# A minibinder against a Streptomyces polymorphic toxin protein

The target is a polymorphic toxin type 30 domain-containing protein from Streptomyces, possibly a single domain of it. Its site combines strands rich in arginine with loops bearing proline and histidine.

Target sequence: MTNPHAWADPLGLAPCPSRVEGGGWDVRGRNPLDIVPGDAEMRTLKPDPNGGAQKGVEYKWQDSETGNTVRLRVHDKDGTAPPGSNAANGGIYRLSIGGRYQDEAGNLYHRQVHNPNSPNYNDNAAHATHIPWPTQFPLPY

Starting binder, 63 residues: PPSVIWWFREALSGWDDDEYYFDDNGELTAETLRRALARARARGDDEEDILLLQDMYDYLAAA

The predicted pose of the binder on its target:
Amino acid sequence: MTNPHAWADPLGLAPCPSRVEGGGWDVRGRNPLDIVPGDAEMRTLKPDPNGGAQKGVEYKWQDSETGNTVRLRVHDKDGTAPPGSNAANGGIYRLSIGGRYQDEAGNLYHRQVHNPNSPNYNDNAAHATHIPWPTQFPLPY
Amino acid sequence: PPSVIWWFREALSGWDDDEYYFDDNGELTAETLRRALARARARGDDEEDILLLQDMYDYLAAA
Repeated sequence: MTNPHAWADPLGLAPCPSRVEGGGWDVRGRNPLDIVPGDAEMRTLKPDPNGGAQKGVEYKWQDSETGNTVRLRVHDKDGTAPPGSNAANGGIYRLSIGGRYQDEAGNLYHRQVHNPNSPNYNDNAAHATHIPWPTQFPLPY
Repeated sequence: PPSVIWWFREALSGWDDDEYYFDDNGELTAETLRRALARARARGDDEEDILLLQDMYDYLAAA
């Protein structure tokens, strides 16, 4: 990210998280909101009428390096999530660039990693791309 | 529901168009996704949203 606000955070000034090879952000130990530019679009996610997540926000912007759409969506515990999943255990976020989701370290995965009928099926990646919200940072919702 | 179906539902969570994705029984189907995809294309929605809907349709239609 070429964010000119590399020093902004709610508790003090810190460098912007690093981009890794492949284009994701390494957000380990960081507030994921640190990558969100000040002009990102934001919307509140409406409660899932089928008993899933009830609170959340989504930020959307264009990646200045590639022109791809970036989305950071954060939501609370999802009571309909598969048992043992991160979303079943607490709030999570998903971070995507051009329709591909990343894990916490910034590795980007194929958009079909969740699909057992795809040659790109990768259950570990499907799991790792639903990242637990780091509890040391305030929820944006 | 299978993991794949939950993945689709979680990805659609908070979208404004719930009525277009689910049938009268609250299920994602090839037909509801076909309609949703056509609507998204006509509106010029973001490419990654169209790809997501296309992936969902392709999965459901193959079943």

All structures and outcomes here are computed predictions, so real binding may differ. Each candidate is built on the reference, the best design so far, and its changes carry forward only if it becomes the new reference.

## The first helix and the acidic patch

The first candidate, R9P with A11H, is far inferior by the score. Binder Arg9 and Ala11 only graze the target beforehand, and the altered binder cannot be placed reliably. Proline may disrupt the first helix, or histidine may crowd the interface.

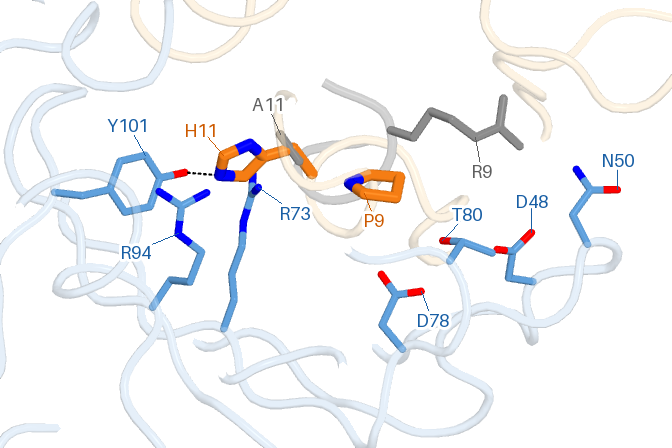
R9P and A11H near target Asp48, Asn50 and Arg73, with old side chains gray, new ones orange and target residues blue. These views use one predicted model apiece and draw its polar contacts as dashes; the text counts only contacts that most of the models share.

Together, A11S, D18E and E48N are predicted to be neutral, and the reference stands. Binder Ser11 gains a hydrogen bond to target Arg94, while positions 18 and 48 give up salt bridges to target Lys46 and Arg71. Gains and losses may cancel.

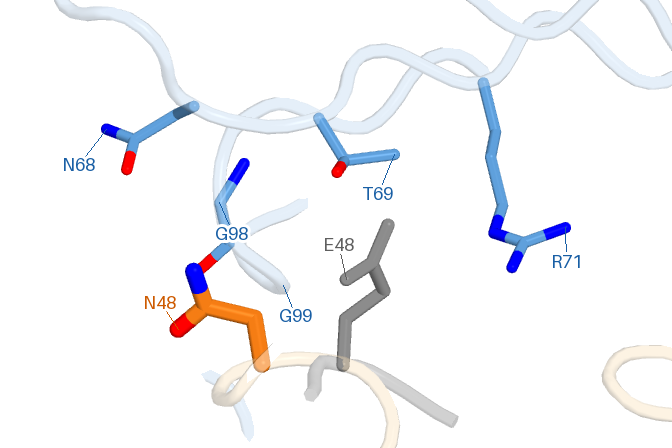
E48N beside target Thr69, Arg71 and Gly98.

W7R is expected to hurt. Binder Trp7 lies against target Arg94, Tyr101, His114, Ala126 and His130. Arginine keeps the Ala126 and His130 contacts and bonds to the Ala126 backbone, but loses the rest. A ring probably suits this pocket better than a flexible, positive chain.

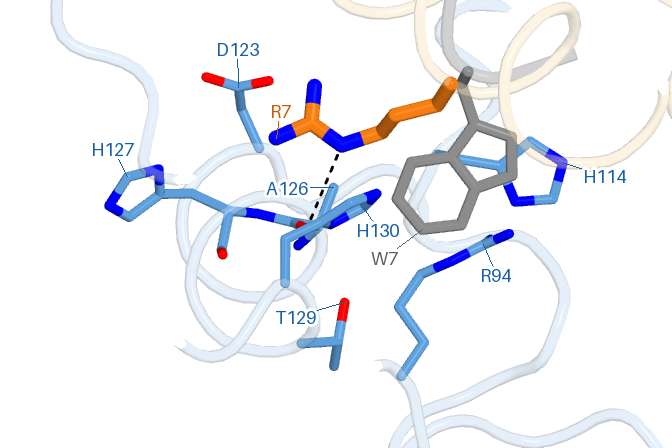
W7R among target Arg94, His114, Ala126 and His130.

The pair S3E and W15Y is predicted to be beneficial and enters the reference. Where binder Trp15 made only glancing contact, Tyr15 rests against target Arg43, Leu45 and Glu58 and hydrogen-bonds to Glu58 and Arg73. Binder Glu3 gains packing with target Pro82 and a hydrogen bond to His127, despite the like charge of nearby Asp123. Either change could supply the gain.

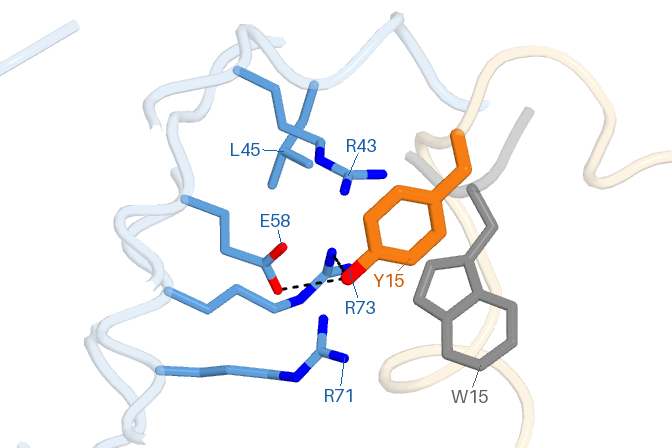
W15Y beside target Arg43, Leu45, Glu58 and Arg73.

With V4A, D46I and D49E, the candidate is expected to be a much weaker binder. In the reference, binder Val4 touches target His114 and Pro116, binder Asp46 pairs with target Lys60 and Arg71, and binder Asp49 shares that arginine. No dependable placement emerges afterward, so lost charge pairing is only a plausible cause.

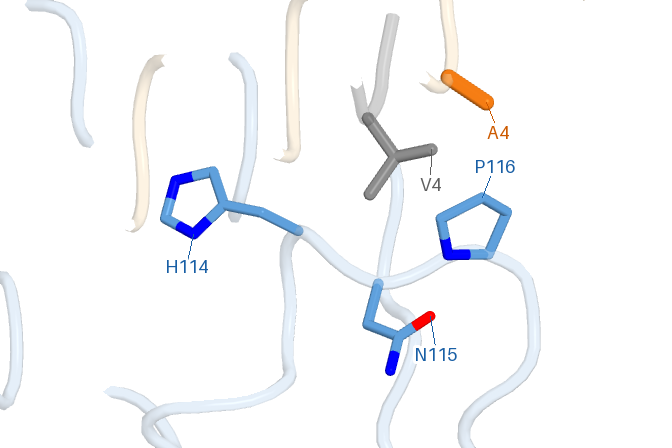
V4A near target His114, Asn115 and Pro116.

Combining V4A with E10R is predicted to be very harmful. Binder Glu10 pairs with target Arg94 and hydrogen-bonds to His75 and His130; arginine instead pairs with target Asp48 and Asp78. Binder Ala4 also loses target His114. The new salt bridges apparently cannot repay these losses.

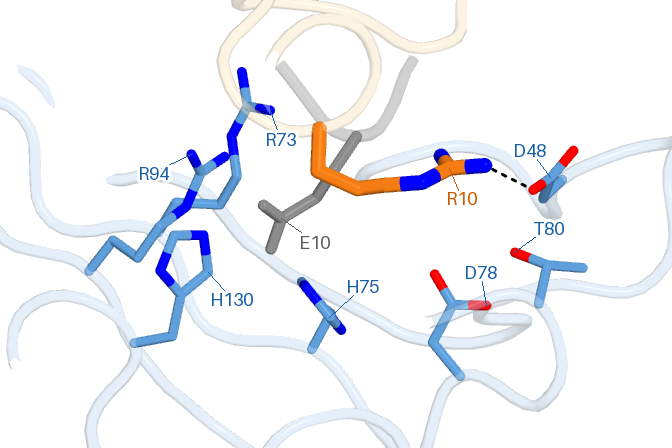
E10R among target Asp48, His75, Asp78 and Arg94.

The candidate carrying V4E, D46V and D49N is far inferior by the score. Binder Val46 and Asn49 cannot form the former salt bridges, and binder Glu4 keeps target Pro116 but not His114. Removing acids opposite target Lys60 and Arg71 likely contributes.

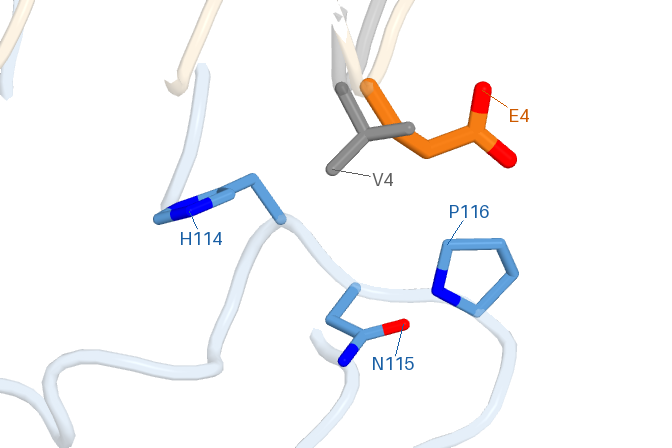
V4E near target His114 and Pro116.

R9M, E48D and L51E are jointly predicted to be strongly deleterious. Binder Met9 makes no lasting contact, binder Asp48 touches target Gly98 and Gly99, and binder Glu51 gains a salt bridge to target Arg111. Binder Glu19 loses its bridge to target Lys46, but the contacts hardly explain so large a drop.

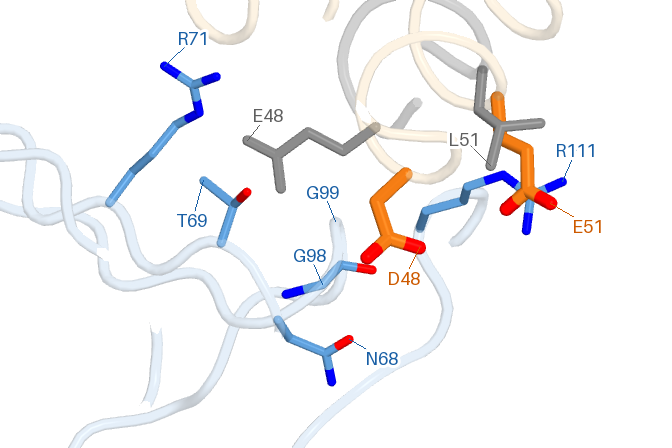
E48D and L51E with target Gly98, Gly99 and Arg111.

## The binder's loops

D18Y, D46E and M56F are expected to help, and all join the reference. Binder position 18 trades a salt bridge with target Lys46 for a hydrogen bond to Asp48 and packing against Asp48 and Pro49 on the same target loop. Binder Glu46 preserves the bridges to target Lys60 and Arg71, while binder Phe56 stays out of contact. The tyrosine is a plausible contributor, though its effect is not isolated.

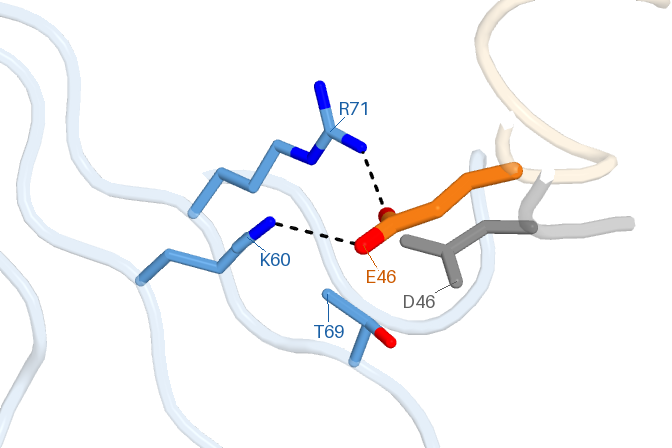
D46E facing target Lys60, Thr69 and Arg71.

D16E with E46N is expected to give a weaker binder. Neutral Asn46 on the binder loses the bridges to target Lys60 and Arg71, and binder position 16 exchanges its bridge to target Lys46 for a backbone hydrogen bond. Both point toward a cost from lost charge pairing.

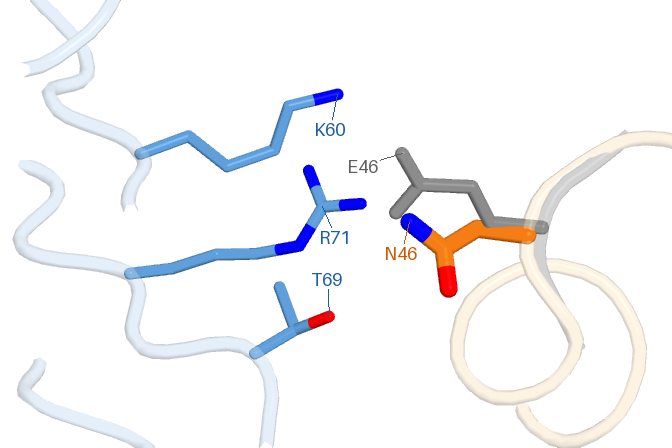
E46N facing target Lys60, Thr69 and Arg71.

The combination Y18F, E46S and E48D is predicted to be harmful. Lacking a hydroxyl, binder Phe18 keeps target Pro49 but loses target Asp48. Binder Ser46 offers target Arg71 only a hydrogen bond, and the shorter acid at position 48 scarcely reaches it. Any of these losses may matter.

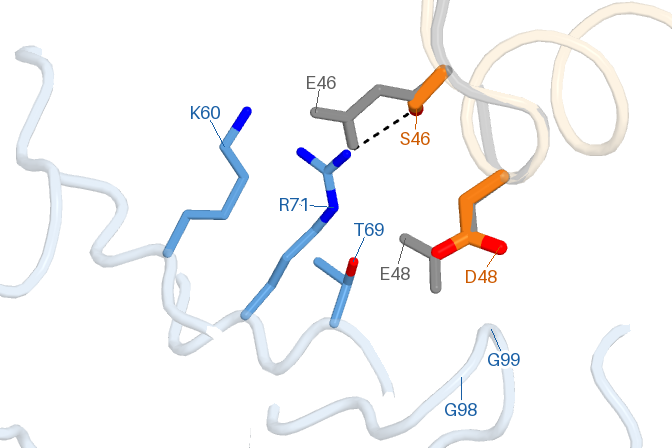
E48D and E46S near target Lys60, Arg71 and Gly99.

## The pocket around binder position 7

W7Y alone is superior by the score and is kept in the reference. Binder Tyr7 retains target His114, Ala126 and His130 while releasing Pro82 and His127. The smaller ring may fit more comfortably, although the contacts offer no clear reason.

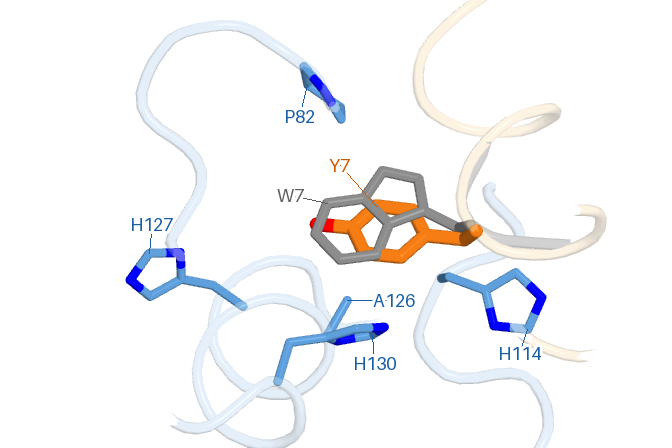
W7Y among target His114, Ala126 and His130.

Y7F together with D55T is expected to hurt badly. Binder Phe7 keeps the ring's packing and adds target His127. Binder Thr55 touches target Asn115 but loses the aspartate's salt bridge to target Arg111 and hydrogen bond to Gln112. That loss seems the likelier cause, though the missing hydroxyl may also count.

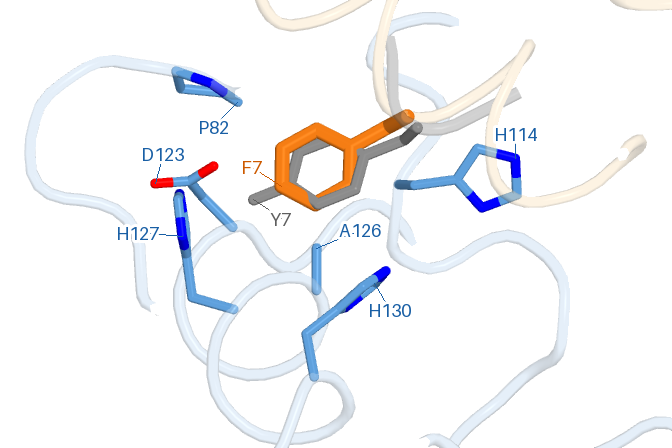
Y7F among target His114, Ala126, His127 and His130.

## The first helix and the loop that follows

I5T, Y20E and Y21I are predicted to be helpful, giving a new reference. None of these positions holds a stable target contact before or after. Elsewhere, binder Glu10 gains packing with target Arg94 and His130 while other contacts lapse, so the benefit may be indirect, perhaps through the binder's own conformation.

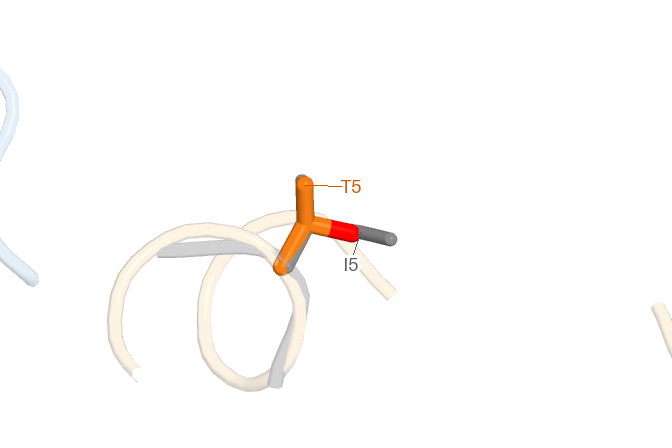
I5T, with no target residue near enough to be drawn.

By the score, the candidate with F8W, A11F and L51A is far inferior. Binder Trp8 keeps target His114 and Asn115, binder Phe11 settles against target Tyr101, and binder Ala51 largely loses target Arg111. Added bulk on the first helix or the lost leucine packing could be responsible; the contacts do not decide.

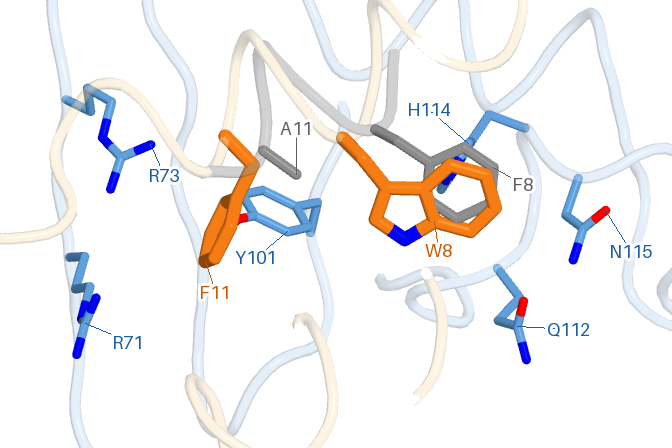
F8W and A11F near target Arg73, Tyr101, His114 and Asn115.

G14N is predicted to be deleterious. Binder Asn14 keeps the backbone bond to target Arg43 and adds packing against Leu45, Glu58 and Arg73. However, binder Ser13 loses its hydrogen bond to target Arg73, and binder Asp16 its packing with target Arg43. Glycine may permit a loop shape that a side chain disturbs.

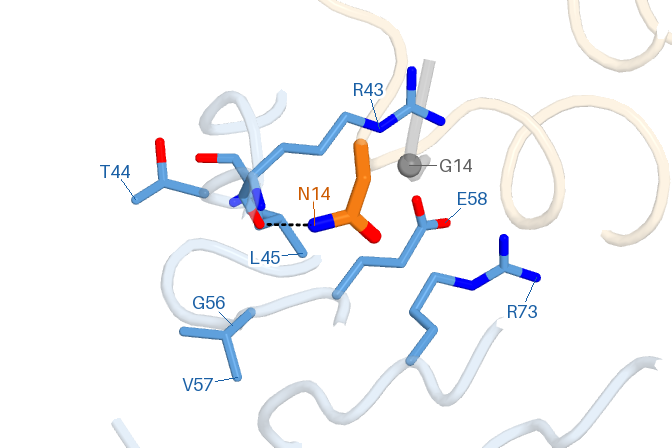
G14N beside target Arg43, Leu45, Glu58 and Arg73.

## The whole interface

The best design carries S3E, I5T, W7Y, W15Y, D18Y, Y20E, Y21I, D46E and M56F. It is far superior to the start by the score, and its interface is predicted with confidence.

Final sequence: PPEVTWYFREALSGYDDYEEIFDDNGELTAETLRRALARARARGDEEEDILLLQDFYDYLAAA

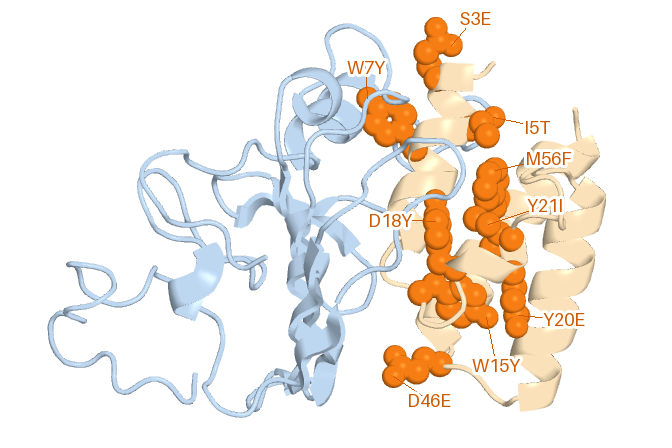
The final complex, with the target pale blue, the binder pale orange and side chains that differ from the start as orange spheres.

The predictions favor a first helix with aromatic rings at binder positions 6, 7 and 8, lying against target Pro82, His114 and His130. Position 7 has the cleanest evidence: tyrosine is preferred to tryptophan, and tryptophan to arginine. Tyrosines at 15 and 18 arrive in favorable combinations, although Tyr15 is not among the final contacts.

They also favor acids facing the target's positive charges: binder Glu10 at target Arg73 and Arg94, binder Asp or Glu at 46 opposite target Lys60 and Arg71, and binder Asp55 at target Arg111. Binder Glu48 and Asp49 reinforce the pairing with target Arg71, though position 48 loses its charge in one neutral candidate.

The predictions argue against removing the acids at 10, 46 or 55, replacing Val4, placing proline in the first helix and adding bulk at 11, all inferred from combined changes. They also favor glycine over asparagine at 14, where extra contacts do not make a better design.